The target is terephthalate 1,2-dioxygenase from Alphaproteobacteria, and the chain used here may be one domain of the enzyme.

Target sequence: MDERAVRLGVQELIGLYAEIIDEDRLEEWPDLFADPCRYQIISRSNHEAGLRQGVMYAATRGMLLDRVFTLRQANLYEPHRYRHVVGPYRFKSIDGNTAIVHTHFITARIMHSGETSLFATGRYLDEIDISGSDYKFCERIVVIDSDQIDTLLAIPL

Starting binder, a 93-residue minibinder: MEYLRVILRIYLDDLDDALIFMTDLGEKWLKFIKKVKKELDEDEVKKVVEEVQRRFKNIFEYFFKRYIDDIDRDALKEIYDEVMAALAEALNQ

In silico complex, binder last:
Amino acid sequence: MDERAVRLGVQELIGLYAEIIDEDRLEEWPDLFADPCRYQIISRSNHEAGLRQGVMYAATRGMLLDRVFTLRQANLYEPHRYRHVVGPYRFKSIDGNTAIVHTHFITARIMHSGETSLFATGRYLDEIDISGSDYKFCERIVVIDSDQIDTLLAIPL
Amino acid sequence: MEYLRVILRIYLDDLDDALIFMTDLGEKWLKFIKKVKKELDEDEVKKVVEEVQRRFKNIFEYFFKRYIDDIDRDALKEIYDEVMAALAEALNQ
Repeated sequence: MDERAVRLGVQELIGLYAEIIDEDRLEEWPDLFADPCRYQIISRSNHEAGLRQGVMYAATRGMLLDRVFTLRQANLYEPHRYRHVVGPYRFKSIDGNTAIVHTHFITARIMHSGETSLFATGRYLDEIDISGSDYKFCERIVVIDSDQIDTLLAIPL
Repeated sequence: MEYLRVILRIYLDDLDDALIFMTDLGEKWLKFIKKVKKELDEDEVKKVVEEVQRRFKNIFEYFFKRYIDDIDRDALKEIYDEVMAALAEALNQ
């Protein structure tokens, strides 16, 4: 196993994720995940308490597809955009064909009016399948530092 | 704003979640139509209602196919028929 190649592949996946979201290419988002998978947005306090309940959850690629489809149909309001700034990832381990990676992030939100604000800070806790040529998330847990999660969160983080 | 909050809090894990989503969305869209009728002329209201009907039909067809193996999926059609009838009634008022 070539660790340099794994690190580059992980970096590519993490960068692509942010790019897809920030560029409103949400139809590509489910393809970044294995099937089954785990995608979850949860507060730091709930995560530290061992609670699994969050504000967004998916366990299959089909559930991710359902989210994208319903967002595209139901959204009658002016869209807003995110801008992710992701820190260098922290490579925690390799166990067989799975890499454990933690990444810090900051997301700004840009409203159609032009108003830009700090929307979320936190970290990604990732399990990544590195067995194929295209790496896939087995799990991405989005841990938001704030205990108050903005209910205007329709676009994935 | 209010519509976005509903979307964010719905889990879409199974048929029950889809039923709740369609019910909530239908109610919110009917409320939205009532608001636009106060501000737009009849032809513009018709365009909005037709767009909402088209989107609601797309959502119904998506979940009806998605849950093809669920014995209770006809509940989706019941919600669909109810919301579509209410949307048509709003147009005629």

The site centered on a helical stretch of the target from Gly62 to Ala74, flanked by a strand carrying Tyr57 and loops containing Leu76 and Leu152 to Ala154. The starting binder covered it with an N-terminal loop and two helices. All structures here were modeled, so every effect on binding is a prediction rather than a measurement.

## Trial 1: positions 11 and 58

Changing tyrosine 11 to isoleucine and asparagine 58 to glutamate gave a binder predicted to bind worse than the starting design. In the binder's loop, Tyr11 had rested on target Tyr57 and hydrogen-bonded to Gln53 and the Gly54 backbone, whereas isoleucine only grazed Tyr57 and Met63. On helix 2, Glu58 still met target Gln73 but lacked the hydrogen bond Asn58 had made. Either replacement could have caused the decline.

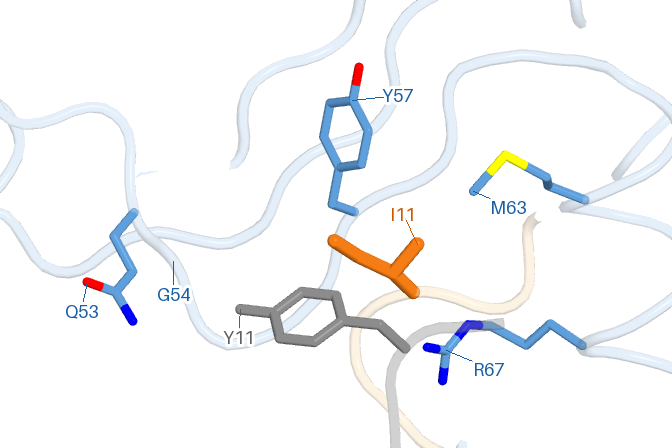
Tyrosine 11 to isoleucine near target Gln53, Gly54 and Tyr57, with the old side chain gray, the new one orange and target residues blue. Only one of the repeated predictions is pictured each time, with dashes for its possible hydrogen bonds; the text follows the consensus of the predictions, so the two can differ.

## Trial 2: positions 7 and 10

With isoleucine 7 to valine and isoleucine 10 to asparagine, the design ranked about level with the current lead, still the starting design, and was not kept. The shorter Val7 lost contact with target Ala74, and Asn10 only brushed target Arg67, to which the Ile10 backbone had hydrogen-bonded. These loop contacts apparently contributed little in this pose.

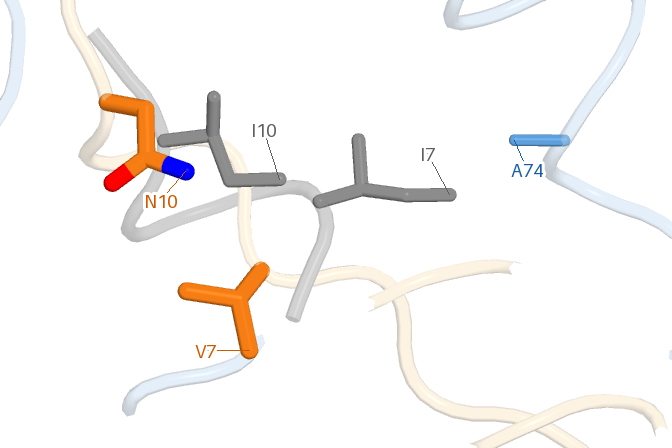
Isoleucine 7 to valine and isoleucine 10 to asparagine, shown with target Ala74.

## Trial 3: position 66

The replacement of arginine 66 to valine scored below the current lead. From helix 2, binder Arg66 had lain against target Asp66 and formed a salt bridge with it. Valine, short and uncharged, made no lasting target contact, and the binder's Leu8 and Ile10 also lost interactions. The acidic patch probably benefited from a long, positive partner.

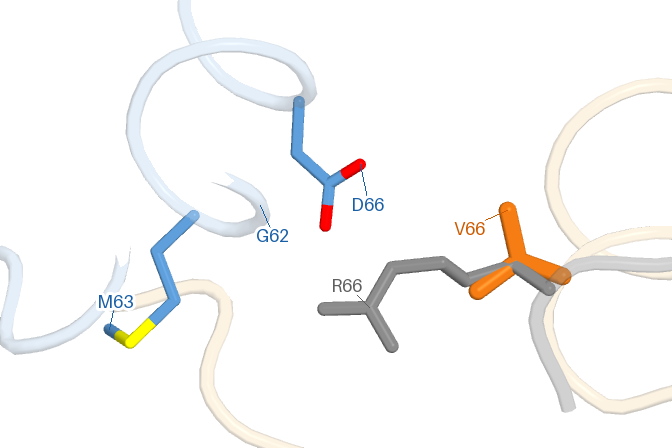
Arginine 66 to valine, beside target Gly62, Met63 and Asp66.

## Trial 4: positions 13 and 59

Together, aspartate 13 to proline and isoleucine 59 to leucine underperformed in silico. Pro13 kept little of the loop's contact with target Met63, while Leu59 on helix 2 extended its packing from target Gln73 to Phe69 and Thr70. That wider contact did not rescue the pair. Proline may have constrained the loop, but neither replacement was tested alone.

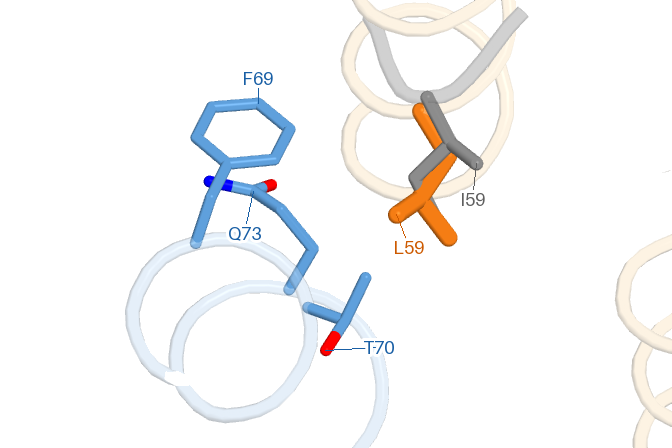
Isoleucine 59 to leucine, facing target Phe69, Thr70 and Gln73.

## Trial 5: positions 29 and 66

Combining tryptophan 29 to tyrosine with arginine 66 to tyrosine produced a design that ranked far lower than the current lead. On helix 1, Trp29 had covered target Ala74 and Leu76, while binder Arg66 had paired with target Asp66. The variant could not be placed reliably on the target, so its contacts were unknown. A smaller ring and a lost charge were both plausible causes.

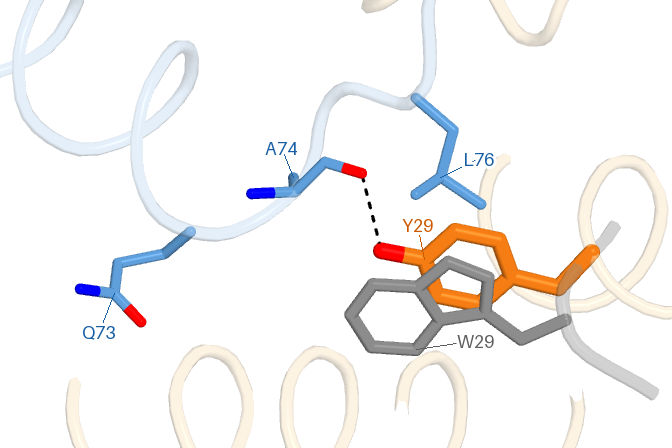
Tryptophan 29 to tyrosine, shown with target Gln73, Ala74 and Leu76.

## Trial 6: positions 3 and 9

The design carrying tyrosine 3 to glutamine and arginine 9 to asparagine was predicted to bind more tightly and became the current lead. Neither original loop residue had held a stable contact, nor did Gln3. Asn9, however, lay against target Met56 and hydrogen-bonded to Arg67 and the Leu153 backbone. A small, neutral amide plausibly suited the space beside target Arg67 better than another positive charge.

The pose also shifted. Binder Arg5 gained a salt bridge to target Glu78 and binder Ile7 reached Leu152, while binder Leu8 left Leu153 and Ala154. The gain therefore belonged to both replacements and the accompanying rearrangement.

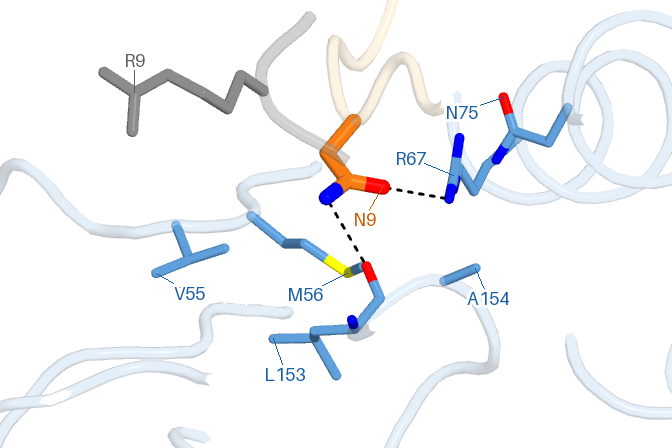
Arginine 9 to asparagine, among target Met56, Arg67 and Leu153.

## Trial 7: position 52

On its own, valine 52 to leucine outperformed the current lead in silico and was carried forward. Val52 on helix 2 had made no consistent contact, but the longer leucine reached target Leu76. The extra carbon probably helped bury a hydrophobic side chain that helix 1 already approached.

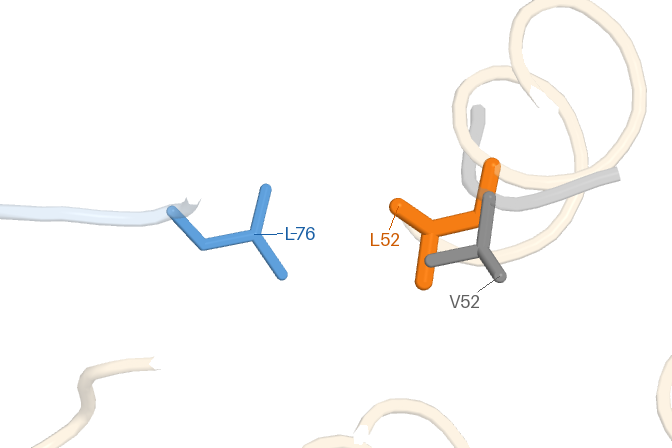
Valine 52 to leucine, next to target Leu76.

## Trial 8: positions 6 and 58

Making valine 6 to leucine along with asparagine 58 to methionine left the binder predicted to bind far worse. Val6 had leaned on target Leu76 and shared a backbone-to-backbone hydrogen bond with it, but Leu6 merely skimmed Ala74 to Leu76. Met58 traded the hydrogen bond to target Gln73 for packing, and binder Asn9 lost its side-chain bond to target Arg67. Beta-branched valine may have better supported an extended loop, though the methionine could also have contributed.

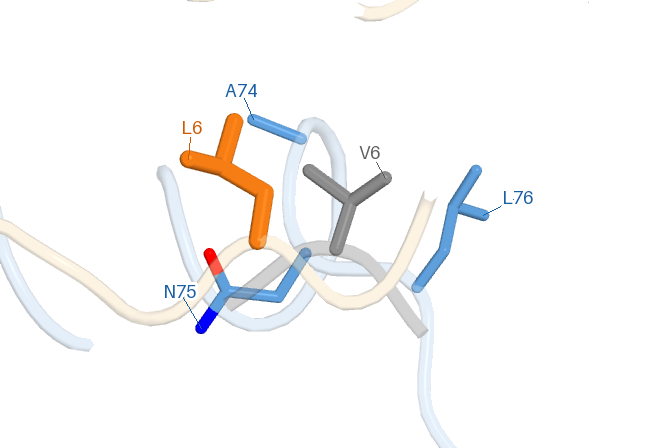
Valine 6 to leucine, alongside target Ala74, Asn75 and Leu76.

## Trial 9: position 58

Asparagine 58 to aspartate scored roughly the same as the current lead, which stayed in place. Asp58 gave up the hydrogen bond to target Gln73 and made only faint contact with it and Phe69. That bond thus seemed dispensable, making its loss alone a weak explanation for trials 1 and 8.

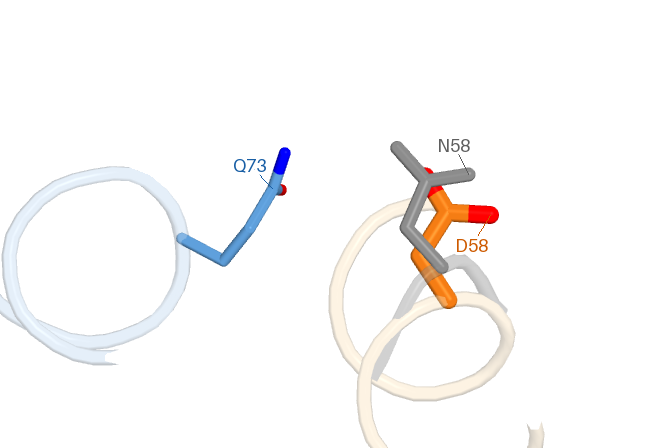
Asparagine 58 to aspartate, near target Gln73.

## Trial 10: position 59

After isoleucine 59 to valine, the binder was predicted to bind much more weakly. Ile59 had spanned target Phe69, Gln73 and Ala74, while valine retained only Phe69. Farther away, binder Arg5 lost its hold on target Thr151 and Leu152. Removing a single carbon seemed to loosen the fit between the helices, with effects reaching the loop.

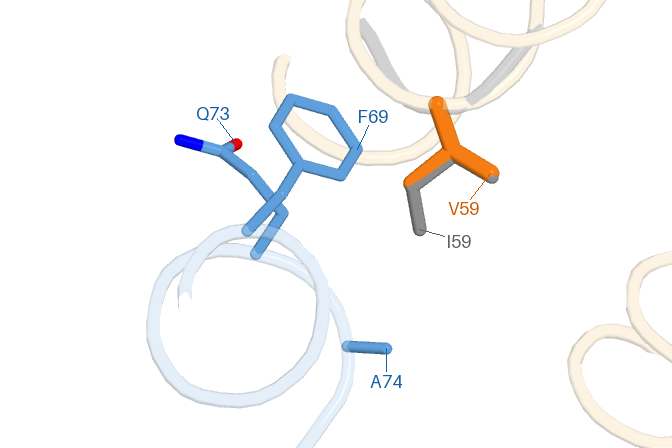
Isoleucine 59 to valine, opposite target Phe69, Gln73 and Ala74.

## Trial 11: positions 7 and 58

The pairing of isoleucine 7 to glutamine and asparagine 58 to lysine scored far below the current lead. Since the shift in pose, Ile7 had nestled among target Tyr77, Leu152 and Ala154. Glutamine kept Leu152 and hydrogen-bonded to the Thr151 backbone, but lost the other packing. Lys58 scarcely reached target Gln73, and binder Leu8 and Asn9 lost hydrogen bonds to target Arg67. A polar group may have suited this largely nonpolar spot poorly, although the lysine's share was unresolved.

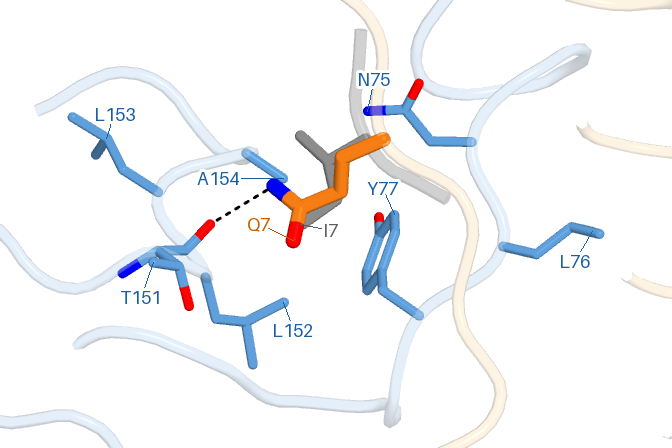
Isoleucine 7 to glutamine, surrounded by target Tyr77, Thr151, Leu152 and Ala154.

## Trial 12: position 11

With tyrosine 11 to alanine, the design ranked higher and became the current lead. Tyr11 had contacted target Met56, Tyr57, Ala58, Met63 and Arg67 and hydrogen-bonded to the Tyr57 backbone, while alanine only lightly met part of that surface. The contacts did not explain the gain. They did suggest that the ring was unnecessary in this pose, whereas the isoleucine of trial 1 had been tested before the shift and with a second replacement.

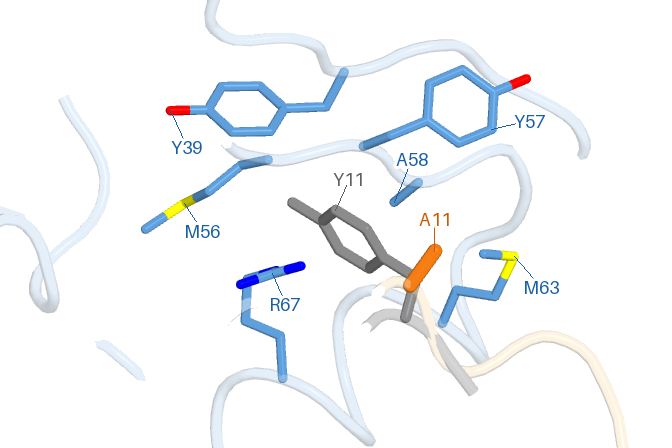
Tyrosine 11 to alanine, near target Met56, Tyr57, Met63 and Arg67.

## Trial 13: position 21

Phenylalanine 21 to serine underperformed the current lead in silico by a wide margin. From helix 1, Phe21 had covered target Thr70 and Ala74, and the small, polar serine held neither. The binder changed pose and picked up new hydrogen bonds from helix 2 and nearby, but its Arg5 came away from target Glu78, Thr151 and Leu152. The ring probably helped seat the whole binder.

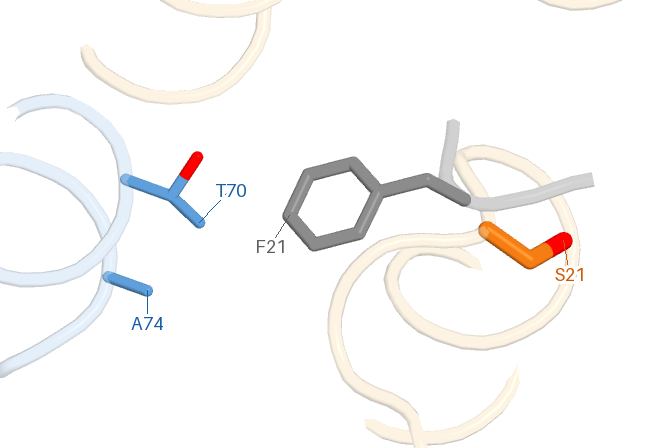
Phenylalanine 21 to serine, facing target Thr70 and Ala74.

## Trial 14: position 5

The charge reversal of arginine 5 to glutamate was predicted to bind far more weakly. Arg5 had formed a salt bridge with target Glu78, hydrogen-bonded to Thr151 and lain along Leu152. Glutamate kept only the Leu152 contact, and neighboring binder Val6 and Ile7 lost target Leu76 and Tyr77, respectively. Repulsion from Glu78 likely displaced this part of the loop.

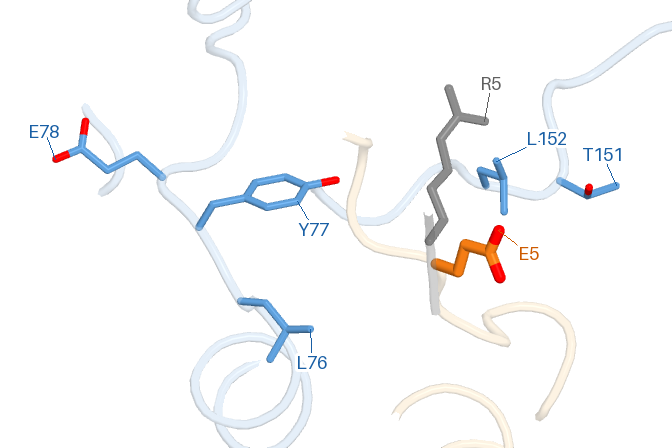
Arginine 5 to glutamate, beside target Glu78, Thr151 and Leu152.

## Trial 15: positions 12 and 62

Introducing leucine 12 to isoleucine and tyrosine 62 to valine gave a design that ranked much lower. In the loop, Ile12 kept only a trace of Leu12's contact with target Asp66. On helix 2, Tyr62 had hydrogen-bonded to that aspartate and packed against it and Phe69, but valine reached only Phe69. Binder Arg66 lost its packing on Asp66 too. Weakened contact around this residue probably mattered, though the replacements could not be separated.

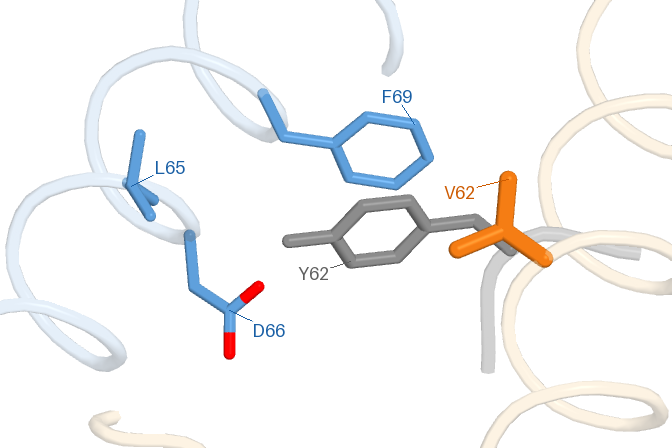
Tyrosine 62 to valine, near target Leu65, Asp66 and Phe69.

## What the predictions favored

The best design came from trial 12 and carried tyrosine 3 to glutamine, arginine 9 to asparagine, tyrosine 11 to alanine and valine 52 to leucine. It was predicted to bind far better than the start, with a confidently modeled interface.

Final sequence: MEQLRVILNIALDDLDDALIFMTDLGEKWLKFIKKVKKELDEDEVKKVVEELQRRFKNIFEYFFKRYIDDIDRDALKEIYDEVMAALAEALNQ

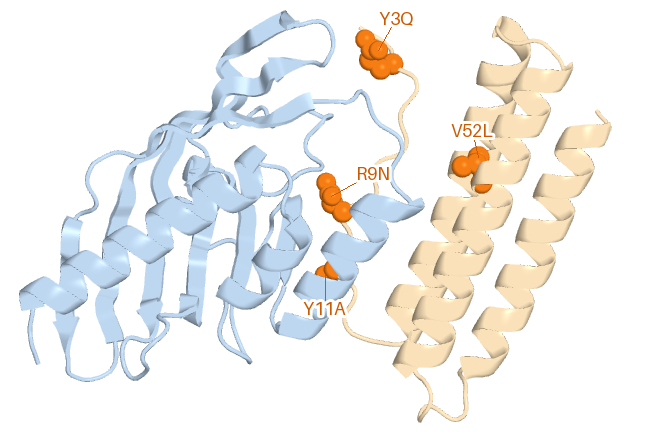
The final complex, with the target pale blue, the binder pale orange and side chains that differ from the start as orange spheres.

The predictions favored substantial hydrophobic side chains over the target's helix and adjoining loop: binder Phe21 on Thr70 and Ala74, Ile59 across Phe69, Gln73 and Ala74, and Leu52 on Leu76. They also favored positive partners for the target's acids, with binder Arg5 at Glu78 and Arg66 at Asp66.

Paired replacements gave less certain support for binder Val6 and Trp29 at target Leu76, Ile7 near Leu152, a small amide at position 9 beside Arg67, and Leu12 and Tyr62 around Asp66. Alanine was preferred to tyrosine at binder position 11, and position 58 tolerated either asparagine or aspartate. The changes to avoid, by these predictions, were shrinking binder positions 21 or 59, removing the arginine at 66, and placing a negative charge opposite target Glu78.